The binder covers a mixed patch on an anti-sigma factor antagonist from Saprospirales. Along one helix of the target, leucines sit among polar side chains, and beside it lies a stretch of methionine, threonine, lysine and leucine. The binder, a 72-residue minibinder, lays its first and third helices across this surface.

Target sequence: MNLNYSLAEKDGIQVLQIKDLLSEHANREIIKAVEHKLREGYASFVVDLAAVEYMNSVGLNFLLTMRARSTESGGGLVVANVSEKVKSLLDMTKLTPMFVMSTSVEQALQKVQQN

Starting binder: SPEPLTSREPLELVDLAERLIEGLEERGETDEEKSYEAAEELMEEKGLSPAQRKMFRALFPVFLAEARAERQ

Predicted structure:
């Protein structure tokens, strides 16, 4: 078990729960785990940020990487439980329209499956 | 009309902004106007499209302010 993240399947979708996105090295390890799931044939992901109060440019890089990989594989990405501070960063950088968001993992699963 | 961004382009623009800011910090550049001039020169050097420049101009000031705050 990795203390910084968990990755588990629900309804054919990979749900990624993250504790923080502040470390470029730790984020690369998450991406490696995601790459493994992509090779197994998964293409759609839910990123659960309930534990992430704030992030910076390193976290934006991670989210955009996830978006690119899901899109390239023919799937989708939904970001669940975005805090006010994270939303503010997305708004300030004009990246908010790039992401599908939800207020819960359950809603995210429904949104990602309708694509 | 301008081509829309590909799925990779937002990530590439974030990487480009991060690298520019790292370079500015390494050479000790603290002047805001010169930092913005460097951003415009980089966009011209890289031949960014209008859509890419629009996004880079939104990213760069936020990332620059973030980097400056970390030095405080």
């Amino acid at each position: 078990m990795n203390l910084n993240y968990s990755l588990a399947e629900k309804d054919g979708i990979q749900v990624l729960q993250i504790k923080d996105l502040l470390s470029e090295h730790a984020n690369r390890e998450i991406i490696k785990a995601v790459e493994h799931k992509l090779r197994e044939g998964y293409a759609s992901f839910v990123v659960d940020l309930a534990a992430v109060e704030y992030m910076n440019s390193v976290g934006l890089n991670f989210l955009l990487t996830m978006r690119a990989r899901s899109t390239e594989s023919g799937g989708g990405l939904v970001v669940a439980n975005v805090s006010e501070k994270v939303k503010s960063l997305l708004d300030m950088t004009k990246l908010t329209p790039m992401f599908v968001m939800s207020t819960s993992v359950e809603q995210a699963l429904q949104k990602v499956q309708q694509n | 009309s301008p081509e829309p961004l590909t799925s990779r382009e937002p990530l590439e623009l974030v990487d480009l902004a991060e690298r520019l800011i790292e370079g500015l910090e390494e050479r000790g550049e603290t002047d805001e106007e010169k930092s913005y001039e460097a951003a415009e020169e980089l966009m011209e050097e890289k031949g960014l499209s209008p859509a890419q420049r629009k996004m880079f101009r939104a990213l760069f000031p936020v990332f620059l302010a973030e980097a400056r705050a970390e030095r405080q």

All structures and outcomes here are computed predictions, plausible but never checked by measurement. Each mutant is made from the best design so far and compared with it, and every mutation is in the binder.

## L59Y

With L59Y, predicted affinity is much lower. The original leucine, on helix 3, rests against the target's T93 and L95, and with tyrosine the binder can no longer be placed reliably. The larger, hydroxyl-tipped ring probably fits this spot poorly.

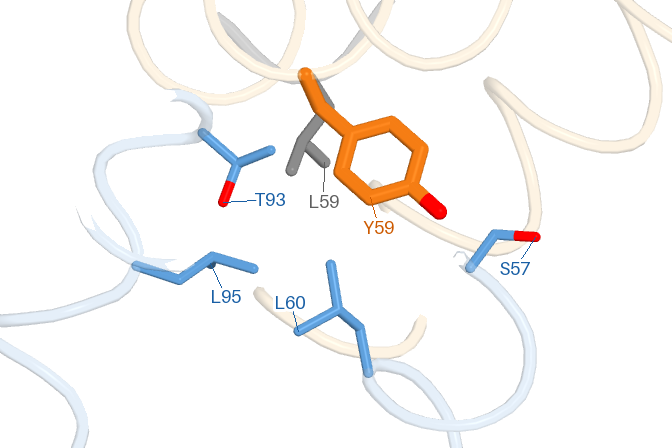
L59Y near target S57, L60, T93 and L95, with the old side chain in gray, the new one in orange and target residues in blue. The close-ups each come from a single predicted structure, whose polar contacts are dashed; a bond that most other predictions lack is treated as absent in the text.

## F63A

F63A is predicted to be very damaging. Phenylalanine reaches from helix 3 to the target's S57 and L60, and trimming it to a methyl group leaves the binding position uncertain. Losing so much nonpolar surface is the likely cause.

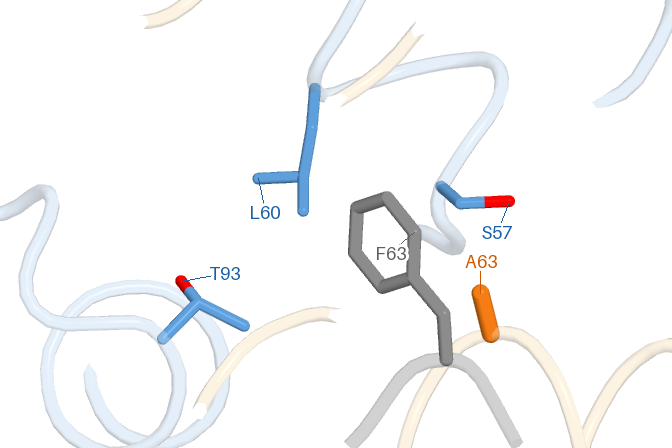
F63A beside target S57, L60 and T93.

## A58I

Predicted affinity is lower for A58I. Isoleucine meets the target's T93 and K94 just as alanine does, but binder L59 loses target L95, and binder S7 loses target T71. The branched side chain may nudge helix 3 out of its seat.

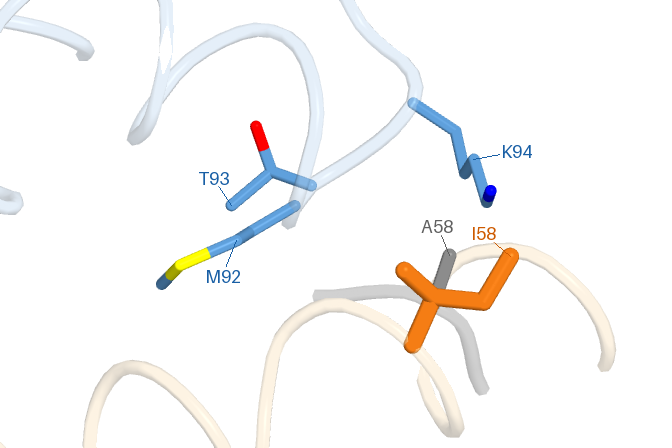
A58I with target M92, T93 and K94.

## F63H

F63H lowers predicted affinity sharply. No dependable arrangement emerges to replace phenylalanine's contacts with target S57 and L60. Histidine is also a flat ring, but it is smaller and more polar, which suggests that being aromatic is not enough.

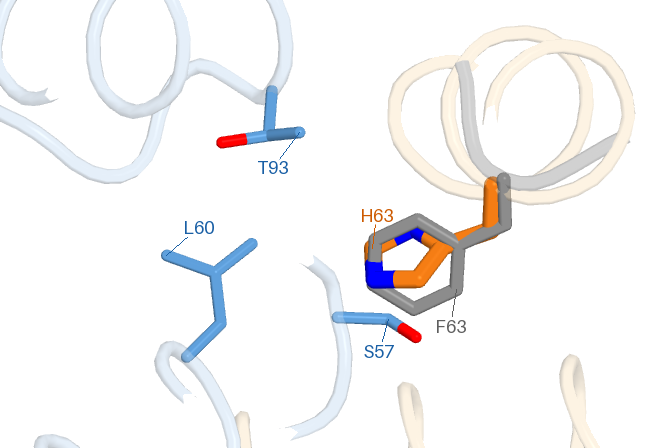
F63H, overlaid on the earlier design's pose, near target S57, L60 and T93.

## L11F

On helix 1, L11F is predicted to be highly damaging. Leucine nestles among the target's N61, L64 and T65, whereas the mutant has no convincing placement. A rigid ring may be too bulky for this site on the target helix.

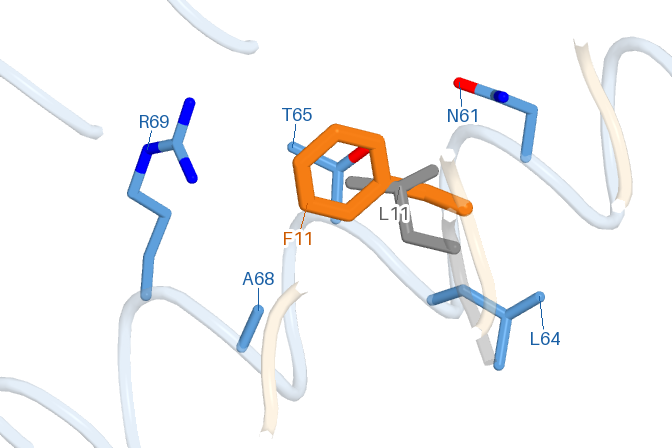
L11F facing target N61, L64, T65, A68 and R69.

## E66A

E66A has lower predicted affinity. The glutamate on helix 3 lies against target N56 and hydrogen-bonds to both the backbone and side chain of target S57. Alanine only grazes N56, and the missing bonds probably account for the loss.

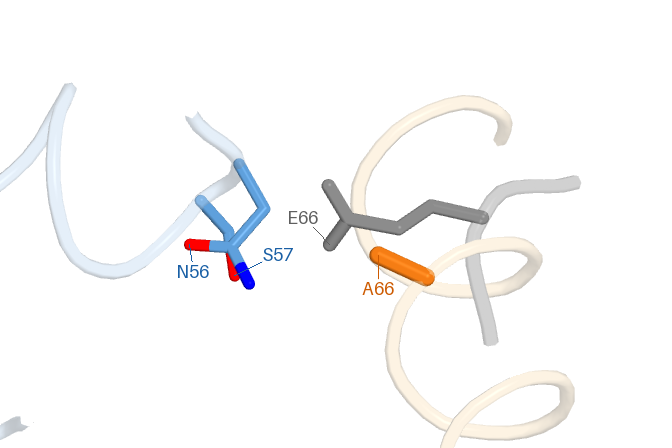
E66A next to target N56 and S57.

## P10Q

Predicted affinity falls steeply with P10Q. Proline, near the start of helix 1, touches the target's L64 and M98, while the glutamine version cannot be positioned with confidence. The compact nonpolar ring likely suits these greasy neighbors, and may also help shape the helix's first turn.

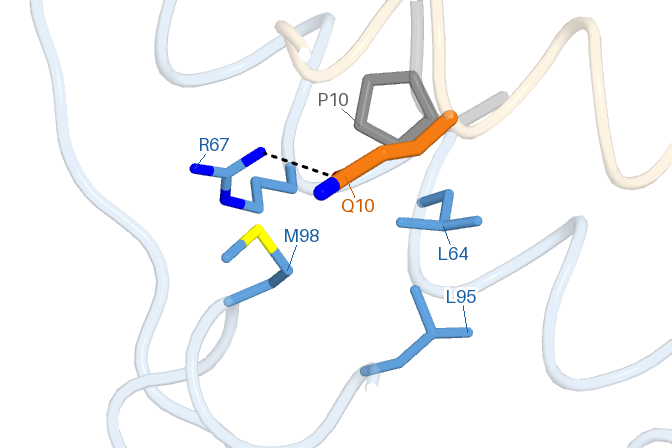
P10Q among target L64, R67, L95 and M98.

## D15R

D15R is predicted to be advantageous, and it is carried forward. Aspartate on helix 1 hydrogen-bonds to target N61, yet arginine only brushes target N61 and T65, so the direct contacts do not explain the gain. Elsewhere, binder S7 leaves target T71, and binder R8 is no longer close to target R69. Easing that repulsion may help, as may removing aspartate's negative charge.

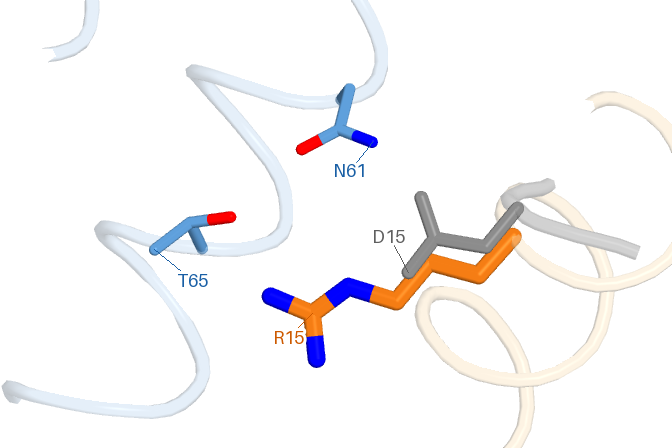
D15R alongside target N61 and T65.

## E18R

With E18R, predicted affinity is much higher, and the best design so far becomes D15R/E18R. In the D15R design, this helix 1 glutamate hydrogen-bonds to target N61. Arginine instead forms a salt bridge with target E24, and both lies against and hydrogen-bonds to target S57.

Binder R15 also gains hydrogen bonds to target N61 and T65, and binder R8 meets target A68. Pairing opposite charges seems to settle the whole helix against the target.

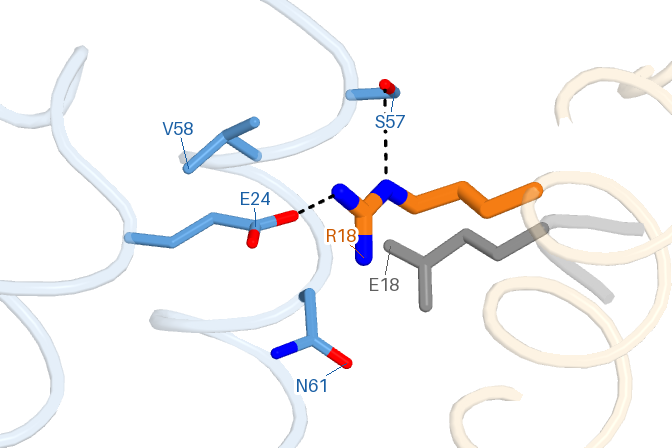
E18R with target E24, S57, V58 and N61.

## F63S

F63S is predicted to be severely damaging. Serine loses target L60 and scarcely reaches target S57. Binder R18 also lets go of S57, and binder L59 of target L95, so the large ring appears to support contacts on both helices.

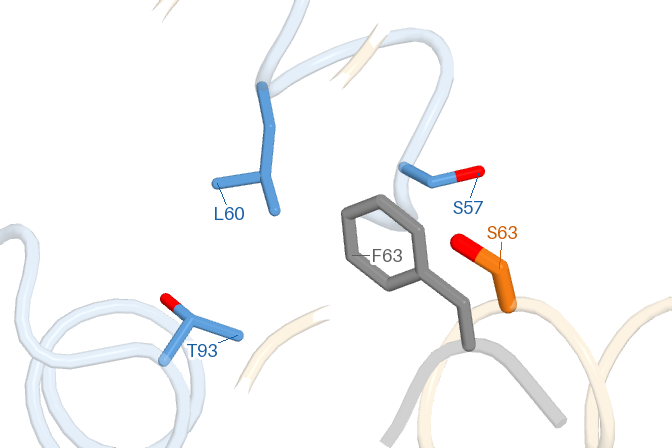
F63S near target S57, L60 and T93.

## M55V

M55V is predicted to be tolerated, but brings no gain and is not kept. Methionine on helix 3 leans on target L95, while the shorter valine just skims target T93 and L95. Binder K54 picks up target K94, perhaps offsetting the loss of binder V62's contact with target M92 and binder R18's hydrogen bond to target S57.

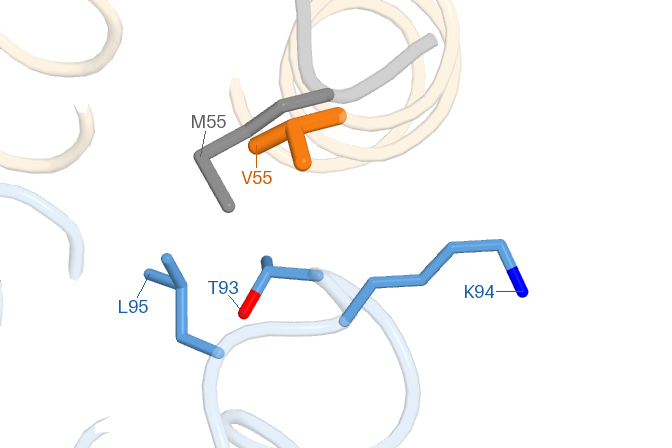
M55V beside target T93, K94 and L95.

## L59Y on the D15R/E18R design

In this background, L59Y again gives much lower predicted affinity. This time tyrosine does sit against target T93 and L95, as leucine does, but binder M55 loses its own contact with L95. Crowding is a plausible reason: touching the same residues does not guarantee an equally good fit.

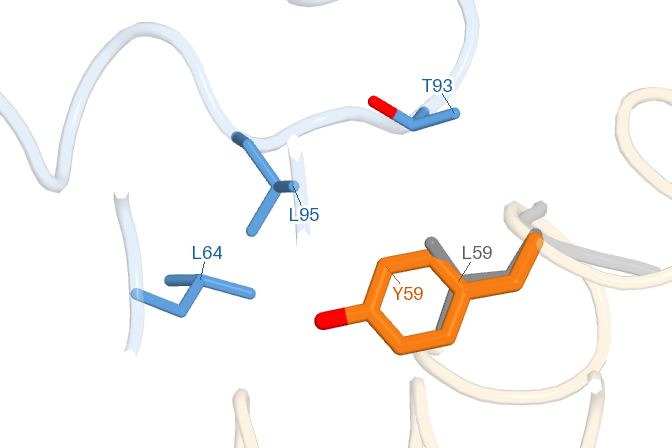
L59Y with target L64, T93 and L95.

## V14N

V14N is predicted to be damaging. Asparagine keeps valine's contacts with target N61 and L64, but helix 1 loosens around it. Binder R8 loses target A68, binder P10 loses target L64, and binder R15 drops its hydrogen bond to target T65. R8 also returns to the vicinity of the like-charged target R69. A polar amide is probably a poorer partner for the target's leucine.

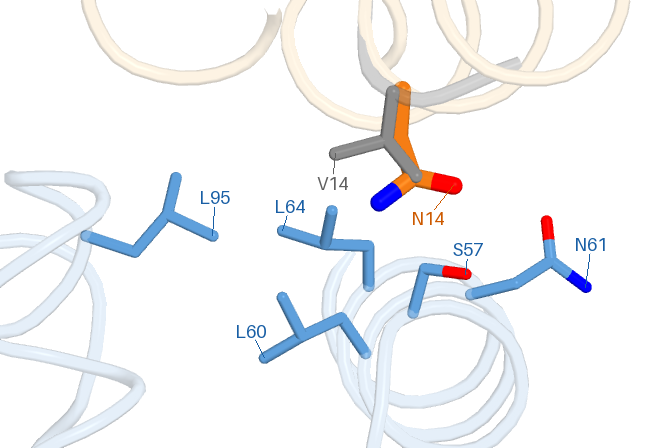
V14N among target S57, L60, N61, L64 and L95.

## E41R

E41R leaves predicted affinity about the same and is not carried forward. The position is on helix 2, where neither side chain makes lasting contact with the target. That likely explains why even a charge reversal matters so little.

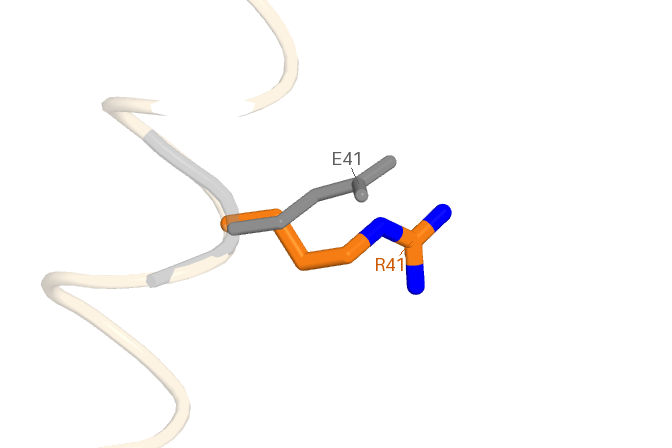
E41R, with no target residue near enough to draw.

## E66H

Predicted affinity is far lower with E66H. Glutamate's hydrogen bonds to target S57 give way to glancing contacts with the target's Y54, M55, N56 and L89, and binder R8 loses target A68. Like alanine, histidine apparently cannot stand in for the carboxylate, and its ring may be awkward to accommodate.

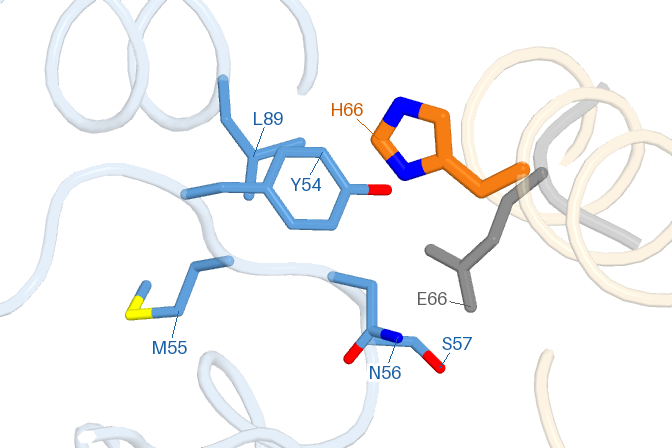
E66H near target Y54, M55, N56, S57 and L89.

## R15Q

R15Q is predicted to be tolerated, with no clear change, so arginine stays. Glutamine keeps the hydrogen bond to target N61 but not the one to target T65, and binder R18 loses its bond to target S57. The earlier gain here may therefore owe more to replacing the short, acidic aspartate than to adding positive charge.

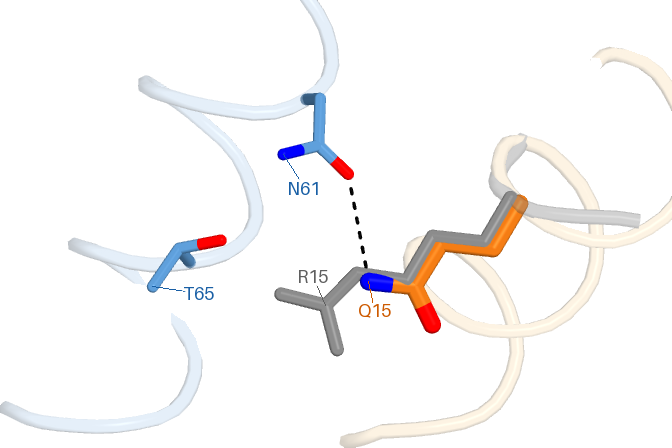
R15Q next to target N61 and T65.

## F63I

F63I reduces predicted affinity. Isoleucine still touches target S57 but misses target L60, and binder V14 loses target N61. Its penalty is milder than those of alanine, histidine and serine, suggesting that nonpolar bulk does part of the job and phenylalanine's reach does the rest.

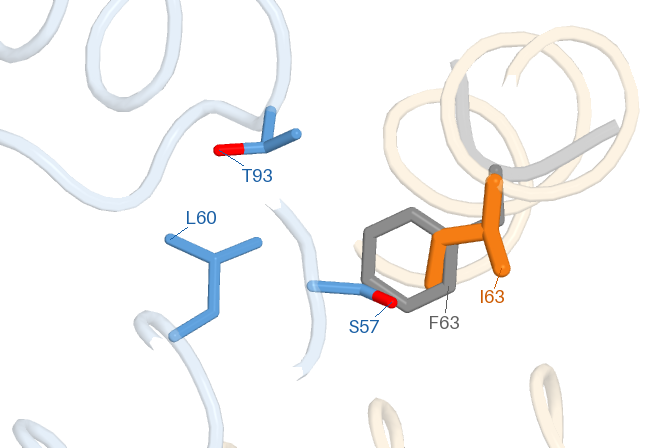
F63I facing target S57, L60 and T93.

## R18Q

R18Q is predicted to be damaging. Glutamine hydrogen-bonds to target N61 and the backbone of target S57, but the salt bridge to target E24 is gone, as is binder R15's bond to N61. Both glutamate and glutamine make hydrogen bonds here yet trail arginine, which points to the charge pairing as the important feature.

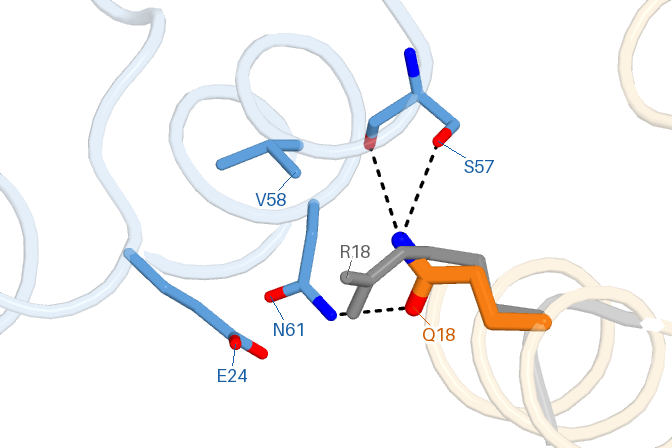
R18Q with target E24, S57, V58 and N61.

## L11R

L11R brings a large drop in predicted affinity. Arginine retains leucine's contacts with target L64 and T65, but loses target N61 and puts a positive charge near target R69. Binder R8 also slips off target A68. Repulsion probably contributes, and together with L11F this suggests a site suited to a medium-sized nonpolar side chain.

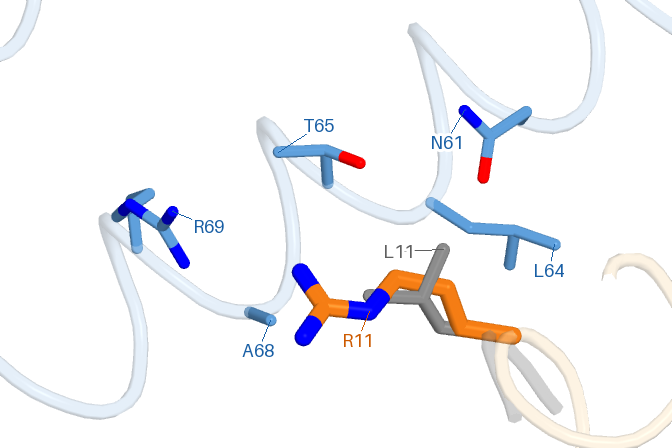
L11R beside target N61, L64, T65, A68 and R69.

## The final design

The best design overall is D15R/E18R, with much higher predicted affinity than the starting binder and a confidently modelled interface.

Final binder: SPEPLTSREPLELVRLARRLIEGLEERGETDEEKSYEAAEELMEEKGLSPAQRKMFRALFPVFLAEARAERQ

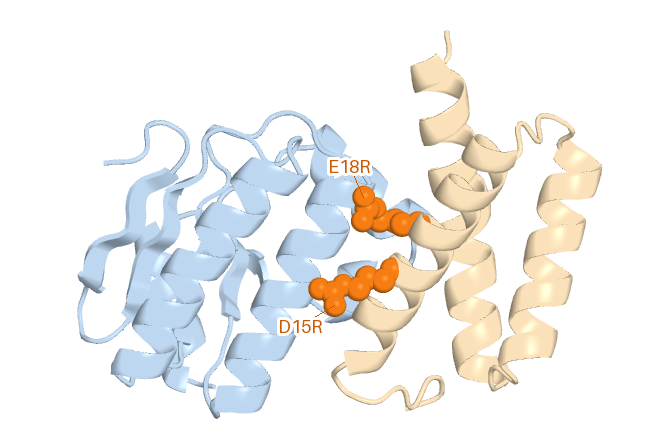
The final complex, with the target in pale blue, the binder in pale orange and the side chains changed by D15R/E18R as orange spheres.

## What this target wants

The predictions favor a closely fitted nonpolar center. On the binder's helix 1, P10, L11 and V14 gather around target L64. On helix 3, L59 covers target T93 and L95, F63 reaches target L60, and a small alanine does better than isoleucine at 58.

Around that center, they favor specific polar partners: arginine at binder position 18 to pair with target E24, and glutamate at 66 to hydrogen-bond with target S57. Binder position 15 accepts a long polar side chain, either arginine or glutamine. There is also some freedom at binder positions 55 and 41, where valine and arginine respectively are tolerated.

On the binder, the predictions argue against aromatic rings at 11 and 59, polar replacements at 10, 11 and 14, and smaller or more polar side chains at 63. They also disfavor giving up the carboxylate at 66, or leaving the starting acidic residues at 15 and 18.